Minibinder substitutions against a PIN domain protein

The target was a putative nucleic acid-binding protein from Alphaproteobacteria that contains a PIN domain.

Target sequence: MIVLDTNVISELLGVKADNGLRKWLVGLDDTPLATTSITIAEIEFGIQRLPAGARRNQLHTAFETYIRTLPVLPLDDVAAYKAGQYRALRESAGRPATLADMMIAGIVSVVGGTLATRNTKDFTGLPLQIIDPWQVQ

Starting binder sequence: MEEAMREISRRVEEEARRGEKNPGIATIEITFRQLDLLYELAEERGIPADHPLVVKARSQIYIEHRERVERKRAQ

Here is the predicted structure of the unmutated complex.
Amino acid sequence: MIVLDTNVISELLGVKADNGLRKWLVGLDDTPLATTSITIAEIEFGIQRLPAGARRNQLHTAFETYIRTLPVLPLDDVAAYKAGQYRALRESAGRPATLADMMIAGIVSVVGGTLATRNTKDFTGLPLQIIDPWQVQ
Amino acid sequence: MEEAMREISRRVEEEARRGEKNPGIATIEITFRQLDLLYELAEERGIPADHPLVVKARSQIYIEHRERVERKRAQ
């Protein structure tokens, strides 16, 4: 299972996503894809901050429609424990990370999945499989 | 405007049917081909990408994508 993070989902909401990302997704074919409830919260926040108008409405409709094509993985108690562990690990390594990113990492760990993110630096040192879809070409 | 969008929608759906006849095609590839065709045809006719009818057509493309994914999983 590949779990798409906020930046990957955001790119897919535009008029035309990056060709490299699209080729990567096509190459995955039947590989199960998911996202997280954390990513939903982040994208909804970004959209709600926009001025009211056609662009905000377009993005919100695209977001809701695309999210319905993906399983949304929850932050359950097991994932929350892992998020705390990973946050402490990052702090001990002198590379503190946001709670939101560590919650995503915890969710990905629970399902035994691979995190697809453009920001791989935010997850270094964690016991996770991480891929940058923009760098696999 | 509505007539132009009906023709665009017809051609976008025809592209989906063509893709569905290819058993090796990835489900998301059908969707990308439909999106590309939608925006190409809208641009040729001077219809902005954020026009309500274009937004509606994009939403329909993703609804059909979900249905294809669900059908494939049920097989």
């Amino acid at each position: 299972m590949i779990v798409l993070d906020t930046n990957v989902i955001s790119e897919l909401l535009g008029v035309k996503a990056d060709n490299g990302l699209r080729k990567w997704l096509v190459g995955l074919d039947d590989t199960p894809l998911a996202t997280t409830s954390i990513t939903i919260a982040e994208i909804e926040f970004g959209i709600q901050r926009l001025p009211a108008g056609a662009r905000r409405n377009q993005l919100h409709t695209a977001f809701e429609t695309y999210i319905r094509t993906l399983p949304v993985l929850p932050l359950d108690d097991v994932a929350a424990y892992k998020a705390g562990q990973y946050r402490a690990l990052r702090e001990s390594a002198g590379r503190p990370a946001t709670l939101a990113d560590m919650m995503i990492a915890g969710i990905v760990s629970v399902v035994g999945g691979t995190l697809a993110t453009r920001n791989t630096k935010d997850f270094t040192g964690l016991p996770l499989q991480i891929i940058d879809p923009w760098q696999v070409q | 405007m509505e007539e132009a969008m009906r023709e665009i929608s017809r051609r976008v759906e025809e592209e989906a049917r063509r893709g569905e006849k290819n058993p090796g095609i990835a489900t998301i590839e059908i969707t990308f081909r439909q999106l590309d065709l939608l925006y190409e045809l809208a641009e040729e006719r001077g219809i902005p990408a954020d026009h309500p009818l274009v937004v509606k057509a994009r939403s329909q493309i993703y609804i059909e994508h979900r249905e294809r994914v669900e059908r494939k999983r049920a097989q």

All structures and binding effects here are model predictions, not experimental findings.

Round 1. The starting binder received A26→P, Y62→H and V69→L. Its loop residue A26 had grazed target V26 and D29, while in helix 3 its Y62 lay against target T65 and Y66 and its V69 made no lasting contact. The predicted direction for binding was upward, and the variant became the parent. P26 rested on target D29 and L69 brushed target T69, though binder R66 lost its hydrogen bond to the backbone of target R68. H62 kept the tyrosine's partners, reached target A62 and hydrogen-bonded to target T65. The smaller polar ring may have fitted better, but its effect was not isolated.

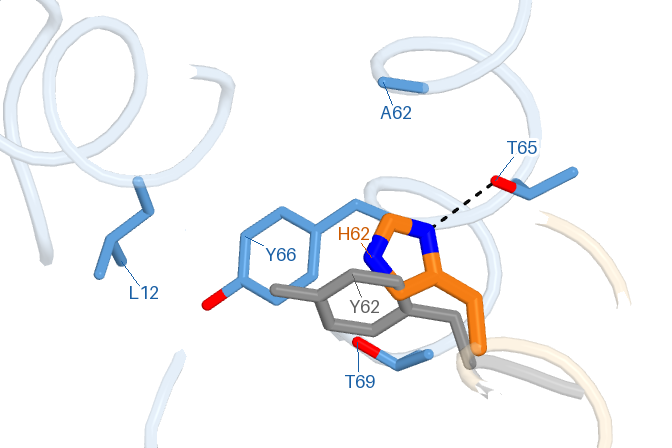
Binder Y62→H (old side chain gray, new orange) beside target L12, A62, T65, Y66 and T69 (blue). The close-ups each come from a single predicted structure, whose polar contacts are dashed; only those that persist from model to model count as bonds in the text.

Round 2. T27→P changed a helix 2 residue with no persistent contact, and V55→T a helix 3 residue lying on target Q58 and T61. With both introduced, the modelled complex was tighter, and both were kept. P27 made no steady contact either, and T55 retained the valine's partners. Binder R58 gained packing against target L13, binder H62 gained a hydrogen bond to the backbone of target A62, and binder P26 eased off target D29. Threonine may have suited its polar neighbors better, or proline may have stiffened the start of helix 2.

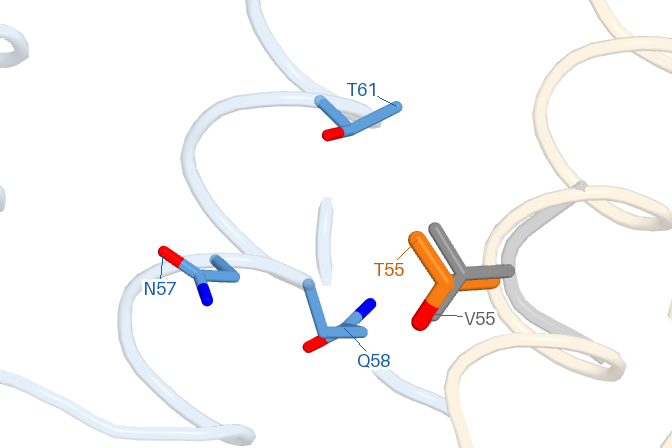
Binder V55→T with target N57, Q58 and T61.

Round 3. D50→N altered a loop residue touching target A54, R55 and Q58, and H62→F replaced the ring hydrogen-bonded to target A62, T65 and Y66. The pair was expected to weaken binding greatly and was dropped. The binder could not be placed reliably. Phenylalanine cannot make histidine's hydrogen bonds, and losing a negative charge near target R55 may also have hurt.

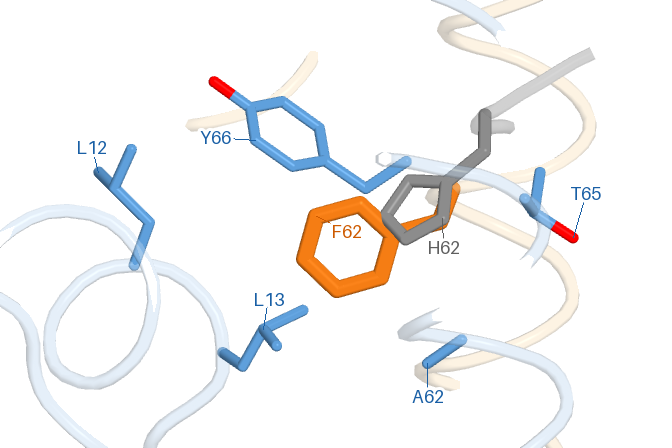
Binder H62→F with target L12, L13, A62, T65 and Y66.

Round 4. The substitutions were E29→D, R66→V and L69→K. In the parent, E29 touched target V26, R66 lay along target R68 and T69, and L69 grazed target T69. Predicted binding moved sharply downward, so the parent stayed. No dependable complex emerged. The shorter side chains at binder positions 29 and 66 perhaps fell short of their partners.

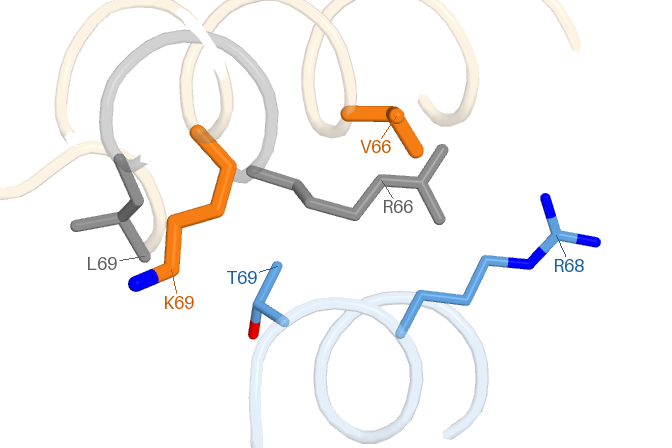
Binder L69→K and R66→V with target R68 and T69.

Round 5. Y39→W in helix 2 came with A49→M and D50→S in the following loop. The tyrosine had rested on target V15, the alanine had brushed target V15 and Q58, and the aspartate had met target A54, R55 and Q58. With these introduced, the complex was predicted to be much weaker, and none was kept. Its geometry was uncertain, leaving crowding near target V15 and lost loop contacts as possible explanations.

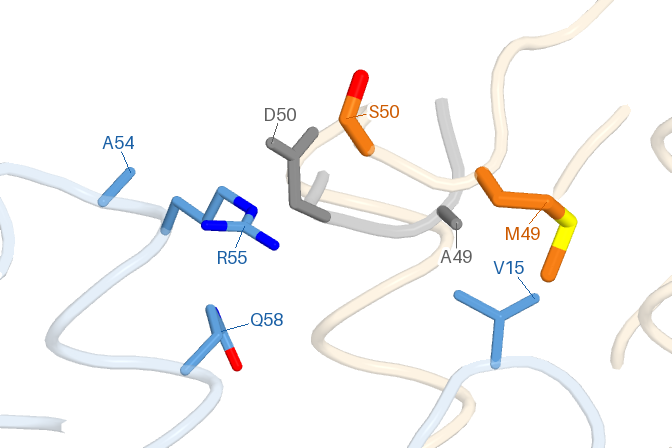
Binder D50→S and A49→M with target V15, A54, R55 and Q58.

Round 6. P26→H was paired with R58→W. The proline had lightly touched target V26 and D29. The arginine, in helix 3, had hydrogen-bonded to the backbone of target L12, L13 and G14 and leaned on target L13 and A62. The substitutions were expected to weaken binding severely and were discarded. No clear binding mode was found. Tryptophan probably could not replace a guanidinium group, which can donate hydrogen bonds to several carbonyls at a helix end.

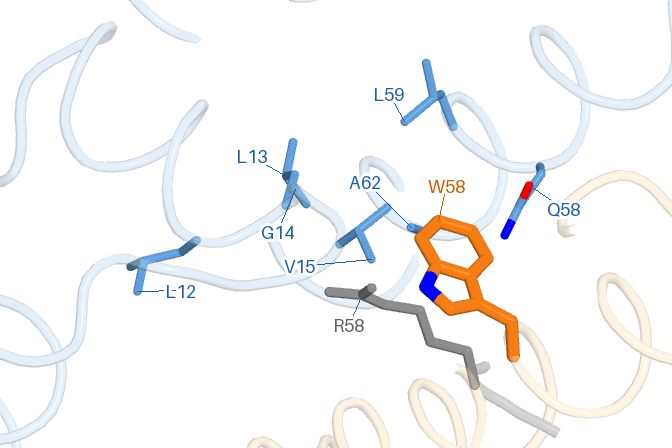
Binder R58→W with target L12, L13, G14, V15, Q58, L59 and A62.

Round 7. I28→T changed a helix 2 residue set against target L25 and V26, and S59→A a helix 3 residue that skimmed target T61 and T65. The computed direction for binding was upward, making this variant the parent. T28 kept both neighbors, and A59 settled onto target T65. Alanine favors helices and may have offered a better surface for the target threonine's methyl group, although either substitution could have supplied the gain.

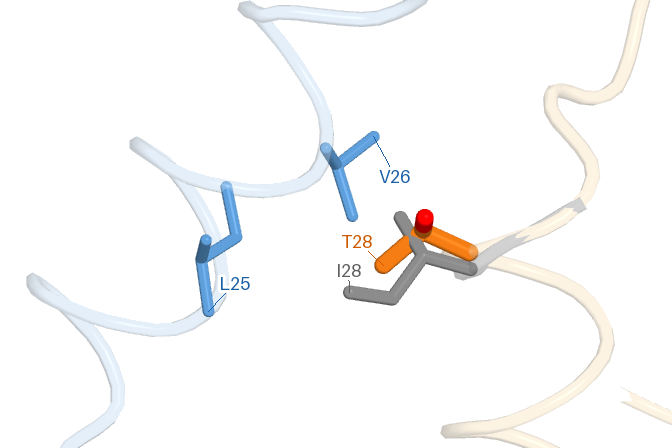
Binder I28→T with target L25 and V26.

Round 8. F32→I replaced the helix 2 ring lying on target L12, R22, L25 and V26, and K72→E reversed a helix 3 charge that formed salt bridges with target D29 and D30. When both were introduced, the modelled complex was far weaker, and the parent was retained. New contacts could not be assigned. Isoleucine likely covered less of the hydrophobic patch, and the target aspartates would tend to repel glutamate.

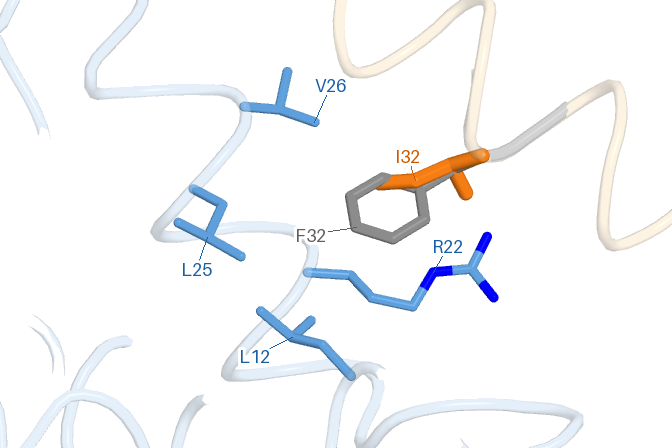
Binder F32→I, overlaid on the parent's pose, with target L12, R22, L25 and V26.

Round 9. D36→Y, Y39→S and R58→I were made together. Binder D36, in helix 2, had formed a salt bridge with target R22, while Y39 had covered target V15 and R58 had bonded to the target backbone at L12 to G14. The set was expected to weaken binding greatly and was not kept. The binder's position was unresolved, plausibly because an ion pair, an aromatic contact and the arginine's hydrogen bonds were removed at once.

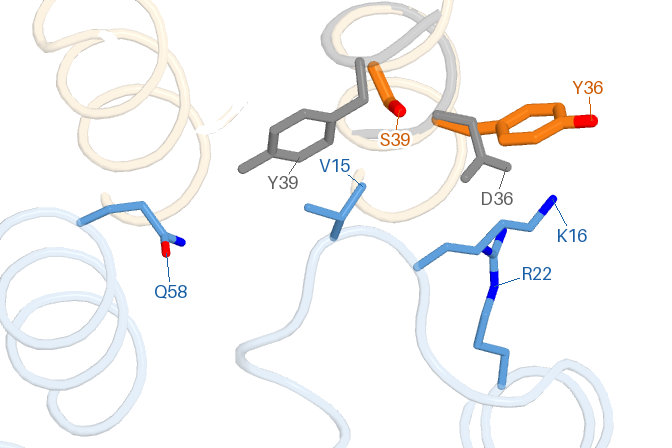
Binder D36→Y and Y39→S, overlaid on the parent's pose, with target V15, K16, R22 and Q58.

Round 10. D36→L, R58→E and L69→I replaced, respectively, the partner of target R22, the arginine bonded to target L12 to G14, and a light contact with target T69. Predicted binding went downward, and the parent stood. The binder sat differently, with L36 against target R22, L25 and V26, and neither E58 nor I69 in steady contact. Glutamate cannot donate the arginine's hydrogen bonds, and leucine's new packing apparently did not make up for the losses.

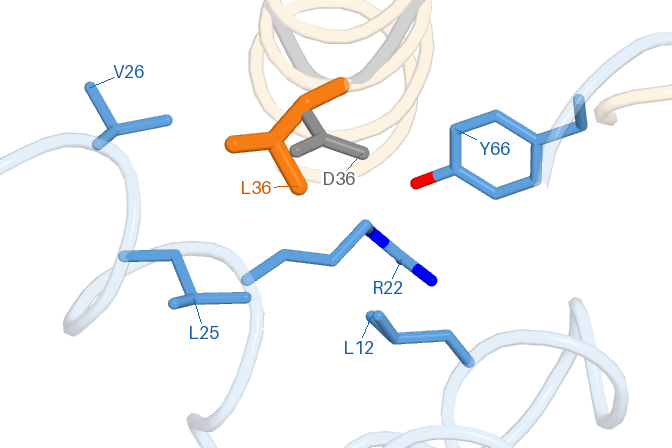
Binder D36→L, with the parent overlaid on the new pose, beside target L12, R22, L25, V26 and Y66.

Round 11. F32→D and Y39→L exchanged two rings in helix 2, the first seated on target L12, R22, L25 and V26 and the second on target V15. With the pair introduced, the computed complex was much weaker, and it was set aside. No trustworthy arrangement was obtained. Burying aspartate among the target's leucines and valine would probably have been costly.

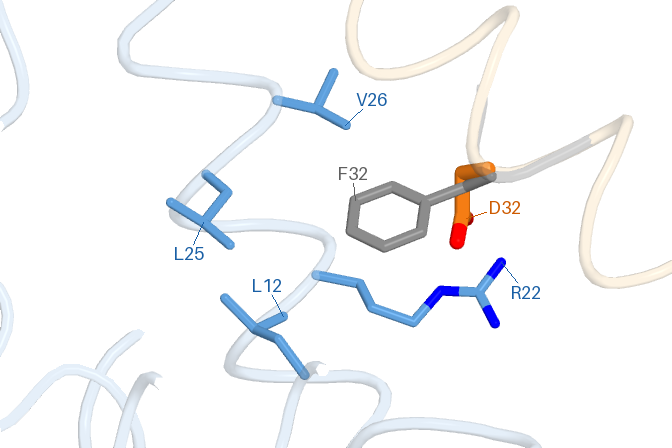
Binder F32→D, overlaid on the parent's pose, with target L12, R22, L25 and V26.

Round 12. Y39→L, at the contact with target V15, was now combined with K72→I, at the salt bridges to target D29 and D30. These were expected to weaken binding sharply, and neither was carried forward. The binder's placement was unclear. Isoleucine cannot pair with aspartates and leucine has less reach than tyrosine, so either could have contributed.

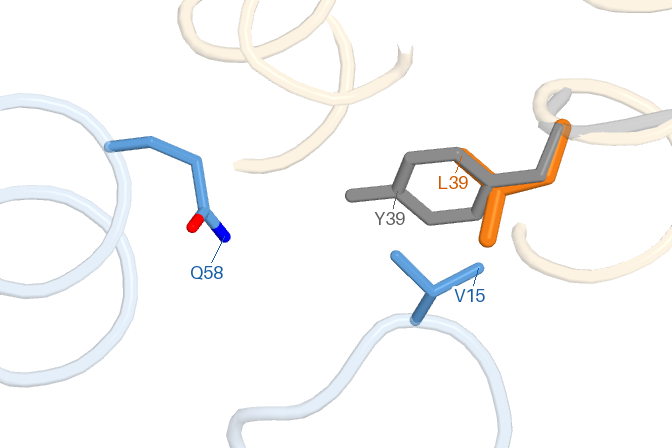
Binder Y39→L, overlaid on the parent's pose, with target V15 and Q58.

Round 13. Y39→E accompanied R66→Y. The parent's tyrosine lay on target V15, and its arginine touched target T69 and again hydrogen-bonded to the backbone of target R68. The predicted direction for binding was steeply downward, leaving the parent unchanged. There was no reliable structure to inspect, but glutamate seemed a poor partner for valine, and tyrosine may have missed the backbone bond.

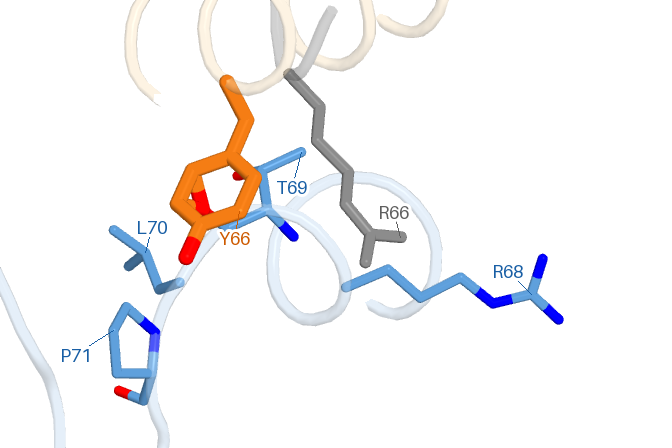
Binder R66→Y with target R68, T69, L70 and P71.

Round 14. T28→E changed the residue on target L25 and V26, while H62→Y restored the starting residue at the contact with target A62, T65 and Y66. With both present, the modelled complex was far weaker, and the variant was dropped. Its interface could not be defined. Tyrosine had been accommodated in the starting design, so a charge beside the hydrophobic patch may have mattered alongside the loss of histidine's bonds.

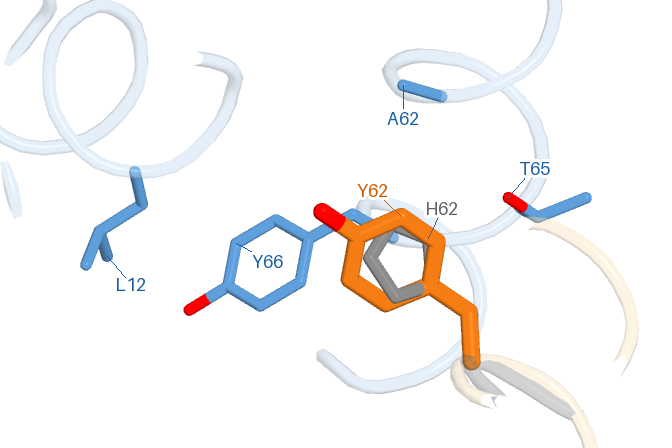
Binder H62→Y, overlaid on the parent's pose, with target L12, A62, T65 and Y66.

Round 15. D36→G, H62→S and L69→F altered the salt bridge to target R22, the ring bonded to target A62, T65 and Y66, and the glancing contact with target T69. They were expected to weaken binding greatly and were not retained. In a changed pose, F69 rested on target T69, but G36 only grazed target Q58, and S62 only brushed target T65 and R68. The two small residues probably gave up more than the phenylalanine added.

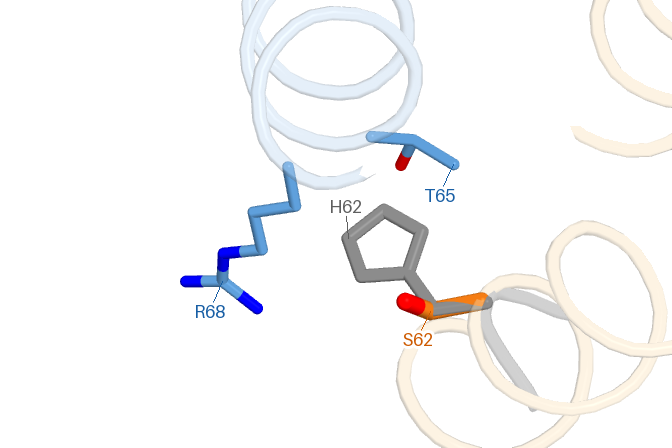
Binder H62→S, with the parent overlaid on the new pose, beside target T65 and R68.

Round 16. R58→I and H62→Y replaced residues a turn apart in helix 3, the first hydrogen-bonded to target L12 to G14 and the second to target A62, T65 and Y66. Computed binding moved far downward, and the parent remained. No credible pose emerged, perhaps because both sets of bonds to the target backbone were disrupted.

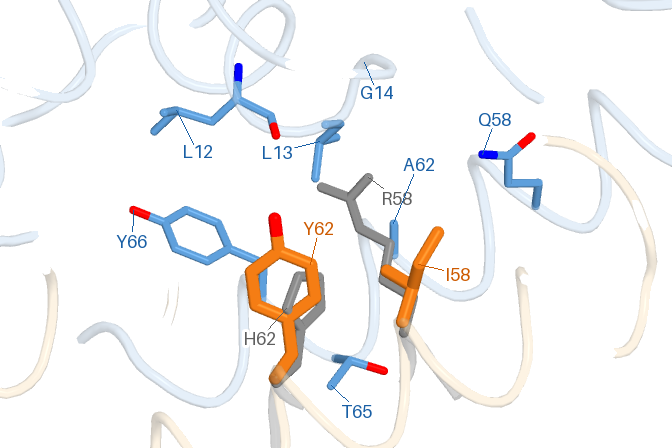
Binder H62→Y and R58→I with target L12, L13, G14, Q58, A62, T65 and Y66.

The best design came from round 7 and carried A26→P, T27→P, I28→T, V55→T, S59→A, Y62→H and V69→L. It was predicted to bind far better than the start, with a confidently modelled interface.

Final binder sequence: MEEAMREISRRVEEEARRGEKNPGIPPTEITFRQLDLLYELAEERGIPADHPLVTKARAQIHIEHRERLERKRAQ

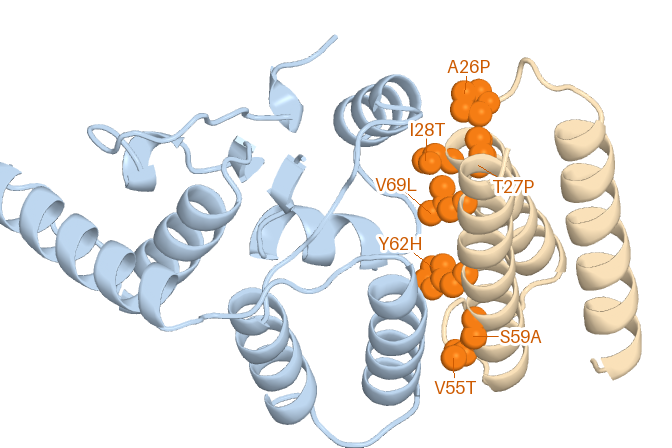
The final complex, with the target pale blue, the binder pale orange and side chains that differ from the start as orange spheres.

Because every round combined substitutions, the preferences at single positions were inferences. In binder helix 3, the predictions favored arginine at 58 to bond with the backbone of target L12 to G14, and histidine at 62 to pack and bond against target A62, T65 and Y66. Small residues at binder 55 and 59 suited target Q58, T61 and T65. Farther along, binder H65 and R66 met target T69, and a positive charge at binder 72 matched target D29 and D30.

In binder helix 2, the predictions favored phenylalanine at 32 for target L12, L25 and V26, aspartate at 36 for target R22, and tyrosine at 39 for target V15. They disfavored combinations that put acids at binder 28, 32, 39 or 72, removed the salt bridges, or replaced binder R58 or H62.